Client: The target is an antibiotic biosynthesis monooxygenase from Pseudomonadaceae, and the binder is a nanobody.

Target sequence: MSPSAIAIVRVQAFPGQGSALGAHLNELLDQVRQQPGCQSGELRALAADRWQVQTRWASQADLEAHLSGSKAQQWLGRLGCGELAQGLEFESRSAD

Starting nanobody: AVQLQASGGGFVQPGGSLRLSCAASGFKIVVYTMGWFRQAPGKEREFVSYIGLGGGSTYYEDSVKGRFTISRDNSKNTVYLQMNSLRAEDTATYYCAASNTYRPRFLREDVNYWGQGTQVTVSS

This is the structural model for those sequences.
Amino acid sequence: MSPSAIAIVRVQAFPGQGSALGAHLNELLDQVRQQPGCQSGELRALAADRWQVQTRWASQADLEAHLSGSKAQQWLGRLGCGELAQGLEFESRSAD
Amino acid sequence: AVQLQASGGGFVQPGGSLRLSCAASGFKIVVYTMGWFRQAPGKEREFVSYIGLGGGSTYYEDSVKGRFTISRDNSKNTVYLQMNSLRAEDTATYYCAASNTYRPRFLREDVNYWGQGTQVTVSS
């Protein structure tokens, strides 16, 4: 079944912390893959200190429910508040 | 097309309250950081408040902290700014903003979409 939504998160590590950030993002992905409607998740290095997480969802509603949940908010806070990373960018799009 | 429609501004006496609304169309706010900026005549557009993805975290400029409350209703695709204990210095055009960037500081340069603005005038 073709995924209905794709979410992309790009995360900027603190200098020299690219590998540590990658390990944290793998832990995040293990949790995200267990969420209702999540079909896949992948982590890709964009640079030494920059990562991309891409997840695929059965529906836009599943993605929205995930993002509104306390677990997702906890991770977004940790990544965006300067605890684990300098910041993040988020985008989503419909899949075919 | 992406649109942010701000409303709820008006003329109010010092100490009064207003509630601004910003309805989004063309995208779902649940996947954006939403915020409010304001611009007084002759000044640059300045940060007021933001609310993080999904509604979990809120931040306020120091001069409005304790008086303004940002909130979002993802089901109505709308963000709100409750403004209490208004002062003359709060007079400005208030702009709703959406950003795909989430970090401790929400800068004007991070904004992807701006609303048209709604005027708030606080005068005795």
């Amino acid at each position: 079944m073709s995924p209905s939504a794709i979410a992309i998160v790009r995360v900027q590590a603190f200098p020299g912390q690219g590998s540590a950030l990658g390990a944290h993002l793998n832990e995040l992905l293990d949790q995200v893959r267990q969420q209702p409607g999540c079909q896949s998740g992948e982590l890709r290095a964009l640079a030494a200190d920059r990562w991309q997480v891409q997840t695929r969802w059965a529906s836009q509603a599943d993605l929205e429910a995930h993002l509104s949940g306390s677990k997702a908010q906890q991770w977004l806070g940790r990544l965006g508040c300067g605890e684990l990373a300098q910041g993040l960018e988020f985008e989503s799009r419909s899949a075919d | 097309a992406v649109q942010l429609q701000a409303s709820g501004g008006g003329f109010v006496q010092p100490g009064g309250s207003l509630r601004l609304s910003c309805a989004a169309s063309g995208f779902k706010i649940v996947v954006y950081t939403m915020g409010w900026f304001r611009q007084a005549p002759g000044k640059e557009r300045e940060f007021v408040s933001y609310i993080g993805l999904g509604g979990g975290s809120t931040y306020y400029e120091d001069s409005v902290k304790g008086r303004f409350t940002i909130s979002r209703d993802n089901s109505k695709n709308t963000v709100y700014l409750q403004m209490n204990s208004l002062r003359a210095e709060d007079t400005a055009t208030y702009y709703c903003a959406a950003s795909n960037t989430y970090r401790p500081r929400f800068l004007r340069e991070d904004v992807n979409y701006w609303g048209q603005g709604t005027q708030v005038t606080v005068s005795s």

Where do they meet?

Consultant: At a site formed by target helices, carrying E64, L67, Q73, L76, G80 and C81, and a strand carrying L88 and F90. All three of the nanobody's binding loops, CDR1 to CDR3, reach it. Numbering is sequential along each chain, with no antibody scheme. All structures and binding effects here are computed predictions, not laboratory measurements.

Client: Does R103T reduce the binder's affinity for the target?

Consultant: Yes, it is predicted to reduce it. R103 in CDR3 only grazes the target's G80, Q86 and G87, yet with threonine the nanobody cannot be placed reliably. Such light contacts do not explain the loss.

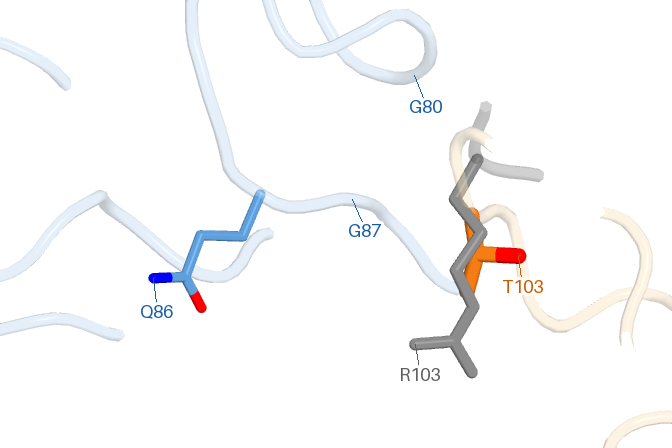
R103T near target G80, Q86 and G87, with the old side chain gray, the new one orange and target residues blue. Here and below, any dashes link polar atoms that lie close in one sampled model; the text counts only contacts that most of the models share.

Client: Describe the change in predicted affinity resulting from K28T, Y32R and Y102L.

Consultant: Predicted affinity falls, and no dependable pose emerges. In the starting CDR1, K28 rests against target E64, while Y32 has no steady partner. Y102 in CDR3 lies against target L76 and L88, with a backbone hydrogen bond to the latter. This variant cannot separate the three effects.

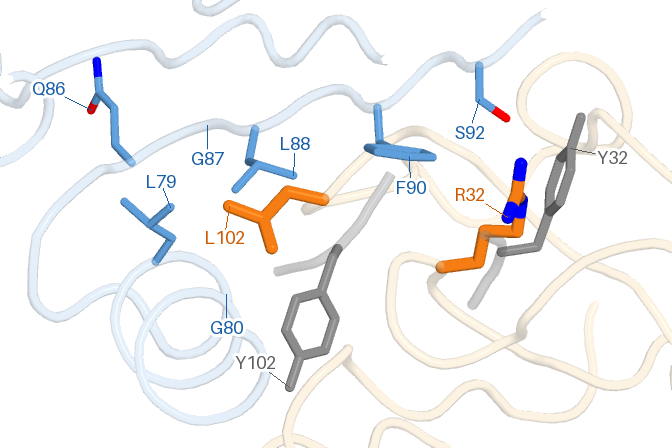
Y102L and Y32R, with target residues including G80, L88 and F90.

Client: Does the N100Y variant show enhanced affinity over the running best?

Consultant: No, predicted affinity is diminished. N100 in CDR3 pairs its backbone with that of target F90. Tyrosine leaves the placement uncertain, perhaps because a large ring fits poorly so close to the strand.

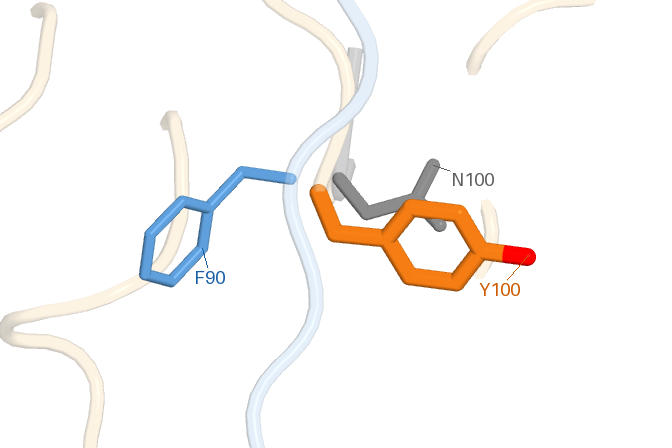
N100Y beside target F90.

Client: Do G54E, Y102L and P104I together reduce affinity?

Consultant: Yes, they are expected to, so the start remains the running best. G54 in CDR2 skims target L67, S68 and Q73, while Y102 and P104 in CDR3 cover target L76, L88, G80 and C81. The variant has no credible pose, and no single substitution can be blamed.

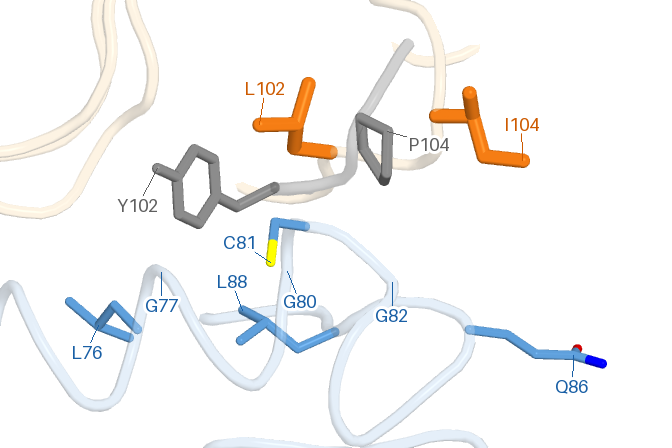
Y102L and P104I among target L76, G80, C81 and L88.

Client: How does predicted affinity change with Y102L alone?

Consultant: It rises sharply, and this becomes the running best. Leucine keeps the packing against target L76 and L88 and the backbone bond to L88, and adds contact with G80. A compact, branched side chain probably fits this hydrophobic patch better than tyrosine's long, polar-tipped ring. The two earlier losses involving Y102L therefore seem to stem from its companions.

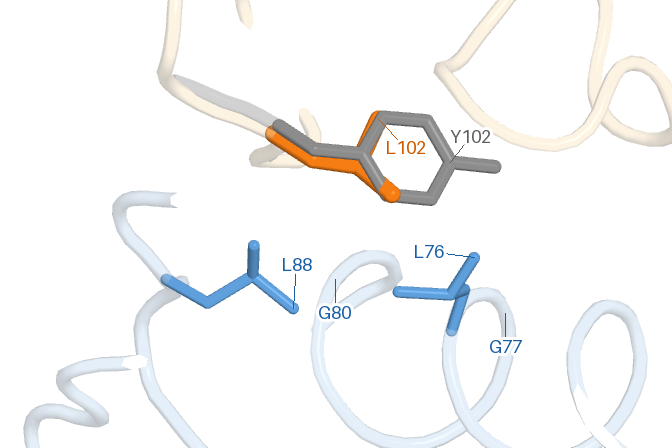
Y102L among target L76, G77, G80 and L88.

Client: With L102 carried forward, does P104N enhance affinity?

Consultant: No, modelled affinity is greatly diminished. P104 sits against target G80 and C81, and asparagine yields no trustworthy complex. Proline's rigid, nonpolar ring may both shape CDR3 and cover this surface, which a flexible polar residue would do less well.

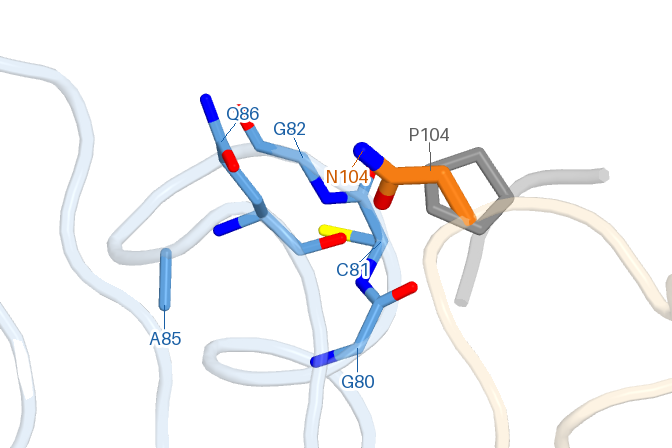
P104N beside target G80, C81 and G82.

Client: Do V31P, G56A and N100D reduce affinity?

Consultant: Yes, heavily in the prediction, with the pose unresolved. V31 in CDR1 contacts target L67 and F90, G56 in CDR2 brushes target Q73, and N100 bonds to the target strand. Proline could distort its loop, or aspartate bring an unwelcome charge, but the effects are entangled.

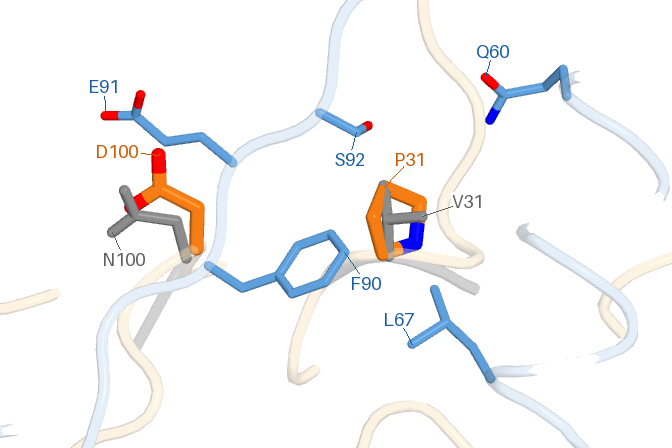
V31P and N100D near target L67, F90 and E91.

Client: Describe the change in predicted affinity from R103T, now alongside L102.

Consultant: Predicted affinity falls steeply. Arginine's faint contacts with target G80, Q86 and G87 again give way to an uncertain pose, so a better neighbour does not make it dispensable.

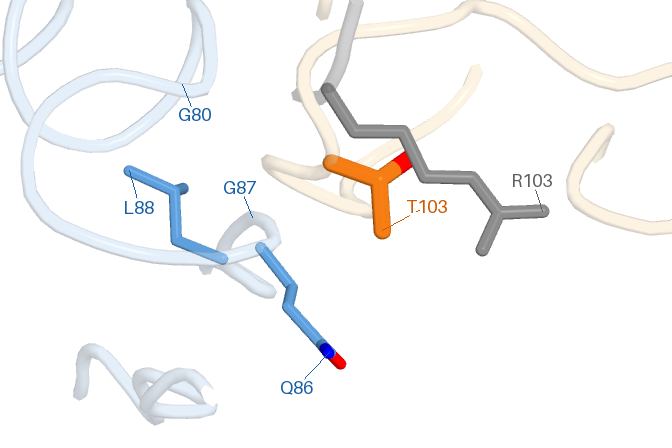
R103T near target G80, Q86, G87 and L88.

Client: Does the variant with V30Y, L53P and N100F show enhanced affinity?

Consultant: No, computed affinity is much diminished, and no clear arrangement appears. All three loops are altered: V30 normally meets target E64, L53 covers target L76 and F90, and N100 pairs with the strand. Losing leucine's hydrophobic packing is one plausible cause among several.

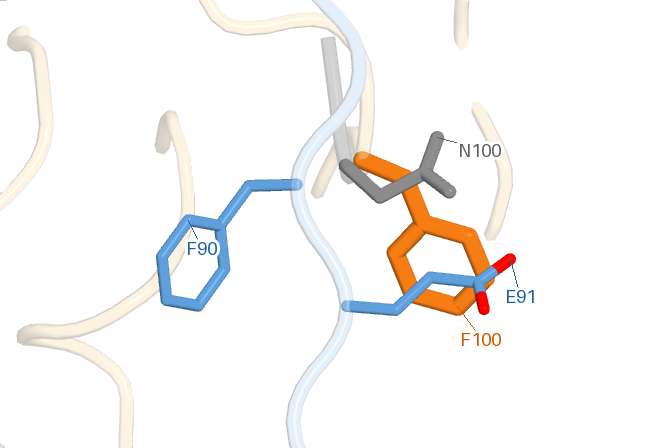
N100F beside target F90 and E91.

Client: Does L102S reduce the binder's affinity?

Consultant: Yes, it reduces predicted affinity. Serine retains the backbone bond and packing with target L88 but loses L76 and G80. Elsewhere, binder V30 loses its packing with target E64, as does binder L53 with target F90. In exchange, K28 settles against E64 and N100 gains a hydrogen bond to F90's backbone. Serine seems too small and polar to fill the patch.

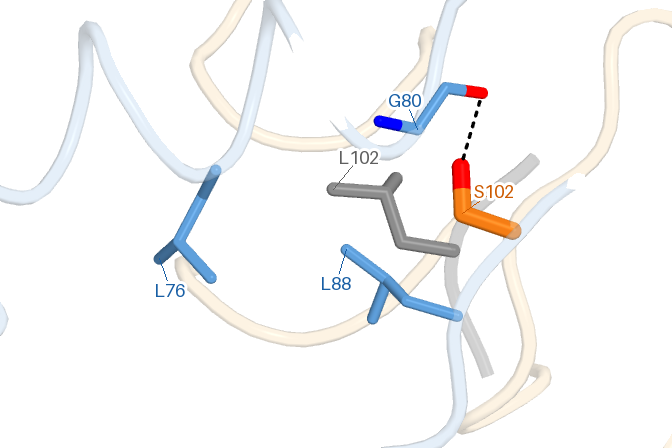
L102S among target L76, G80 and L88.

Client: What happens to predicted affinity with G54R, L102V and R103N?

Consultant: It falls a long way, leaving no reliable pose. In the running best, G54's backbone hydrogen-bonds to target Q73, L102 fills the hydrophobic patch and R103 lies lightly by the strand. Arginine might crowd CDR2 and valine might reach less far, but neither is tested alone.

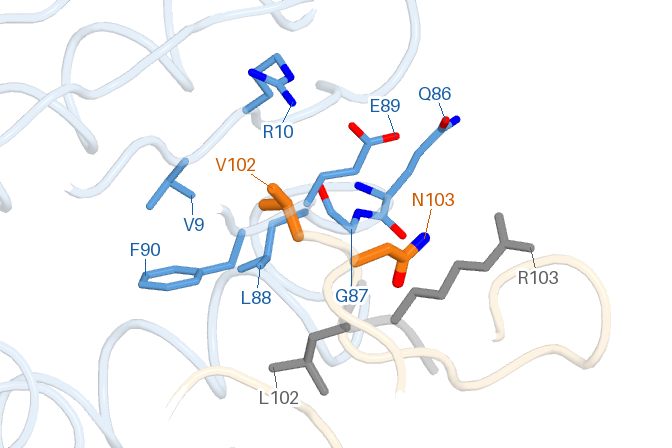
L102V and R103N near the target stretch from Q86 to F90.

Client: Does P104Q show enhanced affinity over the running best?

Consultant: No, expected affinity is diminished. Glutamine makes a backbone hydrogen bond with target G80 and touches C81 and G82, but binder L102 loses its packing against target L76 and L88. This suggests that proline holds the leucine in place, and that the extra bond does not repay the lost packing.

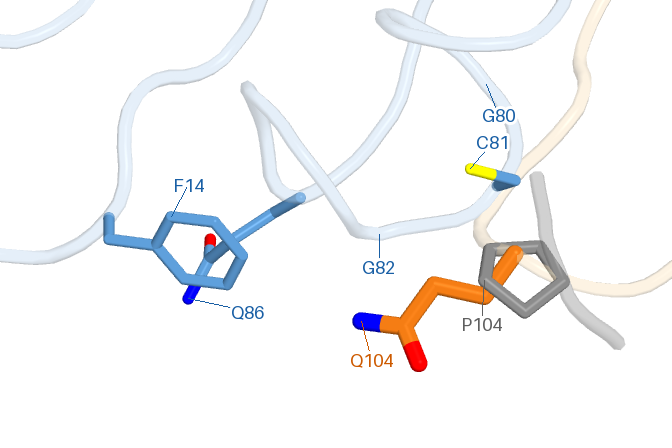
P104Q beside target G80, C81 and G82.

Client: Does R103G reduce affinity?

Consultant: Yes, the predicted reduction is large. Removing the side chain near target G80, Q86 and G87 leaves the nanobody without a convincing position. Glycine may loosen the loop, though that would not account for threonine's result.

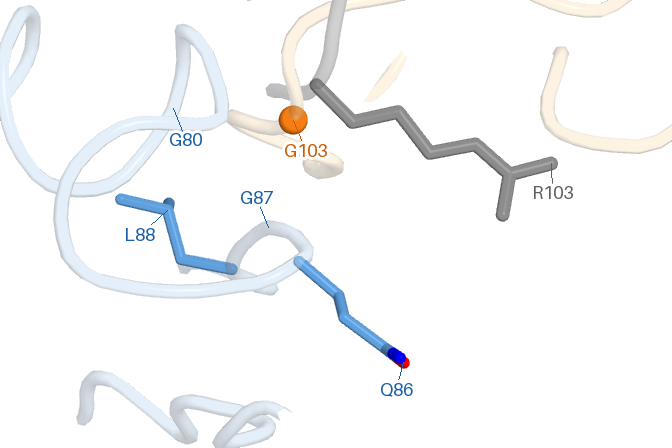
R103G near target G80, Q86, G87 and L88.

Client: Describe the predicted effect of R103N alone.

Consultant: Predicted affinity drops sharply, again without a settled pose. Threonine, glycine and asparagine all lack arginine's length and positive charge, so either property may matter. Its sparse target contacts cannot tell us which.

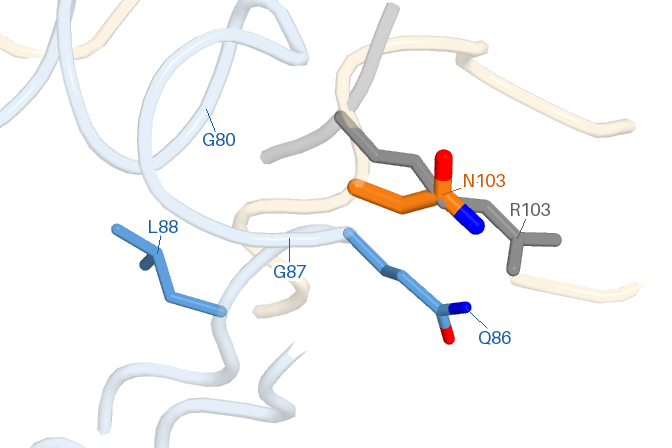
R103N near target G80, Q86, G87 and L88.

Client: Does V31P by itself enhance affinity?

Consultant: No, modelled affinity is severely diminished. Valine supplies nonpolar contact with target L67 and F90, whereas the proline variant cannot be docked with confidence. Proline restricts the backbone and removes its amide hydrogen, which may bend CDR1 away from that surface.

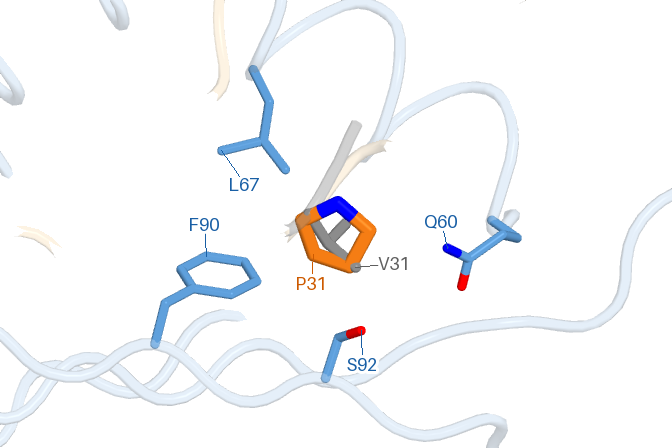
V31P among target Q60, L67, F90 and S92.

Client: Does V30H reduce affinity?

Consultant: Yes, by a wide predicted margin. V30 in CDR1 leans on target E64, and histidine gives no well-defined complex. Its larger, polar ring may not fit where the compact valine does, even beside an acidic residue.

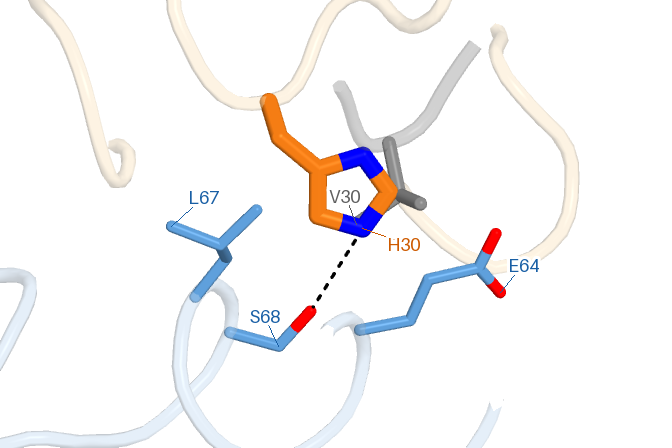
V30H near target E64, L67 and S68.

Client: Describe the change in predicted affinity resulting from K28T alone.

Consultant: Predicted affinity falls greatly, and the pose becomes doubtful. In the running best, K28 makes only glancing contact with target E64, so packing explains little. Attraction between their opposite charges may count even without close contact.

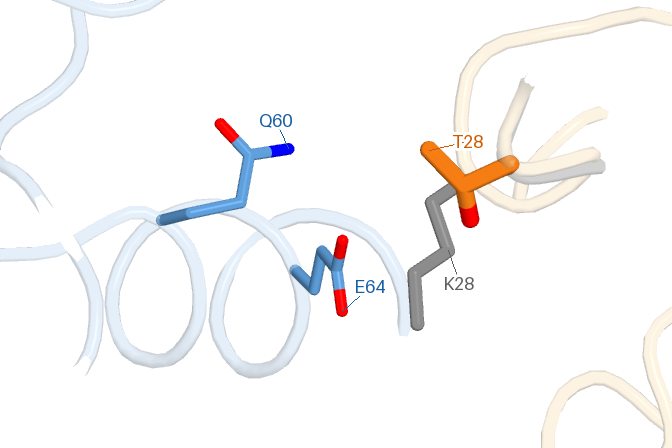
K28T near target Q60 and E64.

Client: Does the variant with K28T, V31F and S57G show enhanced affinity?

Consultant: Yes, predicted affinity is enhanced, and all three carry into the new running best. Where valine meets only target L67 and F90, phenylalanine also reaches Q60, L63, E64 and S92, spanning helix and strand. T28 just brushes target Q60 and E64, and position 57 in CDR2 trades a faint contact with target G77 for one with Q73. Binder N100 adds a hydrogen bond to F90's backbone. The aromatic ring's broad packing is the likeliest contributor, but no variant isolates it.

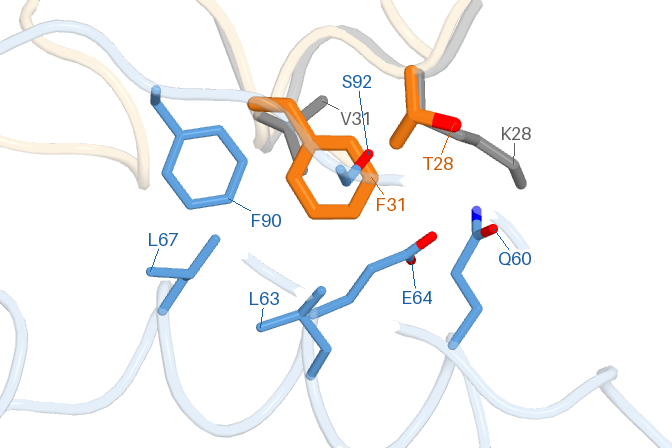
V31F and K28T among target Q60, L63, E64, L67, F90 and S92.

Client: Does T28K reduce the binder's affinity?

Consultant: No, it is predicted to raise it, and this becomes the running best. Threonine's marginal contacts are replaced by a salt bridge to target E64, which suits lysine's reach and positive charge. The preceding gain thus appears to come from V31F, S57G or both, despite K28T.

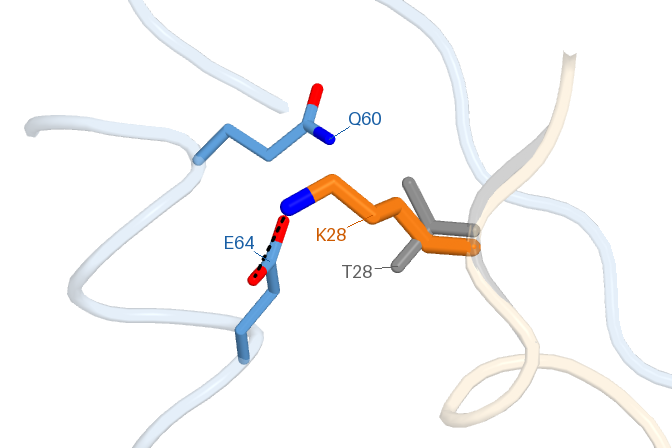
T28K near target Q60 and E64.

Client: Which design is best overall?

Consultant: That one. It differs from the start by V31F, S57G and Y102L, with far better predicted binding and a confidently modelled interface.

Final nanobody: AVQLQASGGGFVQPGGSLRLSCAASGFKIVFYTMGWFRQAPGKEREFVSYIGLGGGGTYYEDSVKGRFTISRDNSKNTVYLQMNSLRAEDTATYYCAASNTLRPRFLREDVNYWGQGTQVTVSS

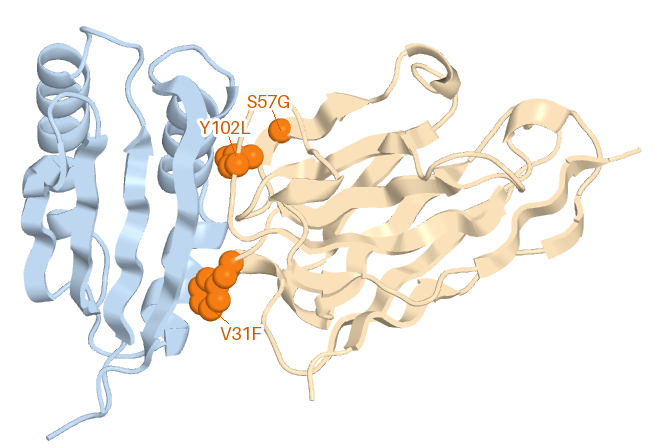
The whole final complex, with the target pale blue, the binder pale orange and side chains that differ from the start as orange spheres.

Client: What does this target want from a binder?

Consultant: The predictions favor hydrophobic side chains bridging its helices and strand: leucine at 102 against target L76, G80 and L88, leucine at 53 against L76 and F90, and probably phenylalanine at 31 around L67 and F90. Polar contacts frame that core. The backbones of binder N100 and L102 pair with the strand, and lysine at 28 complements target E64. In the final model, N100 also hydrogen-bonds to target E89, and framework N74 to target S68.

They also favor keeping compact valine at 30, rigid proline at 104 and arginine at 103, however little that arginine touches. They disfavor threonine at 28, histidine at 30, proline at 31, tyrosine at 100, serine or tyrosine at 102, short neutral residues at 103 and polar amides at 104.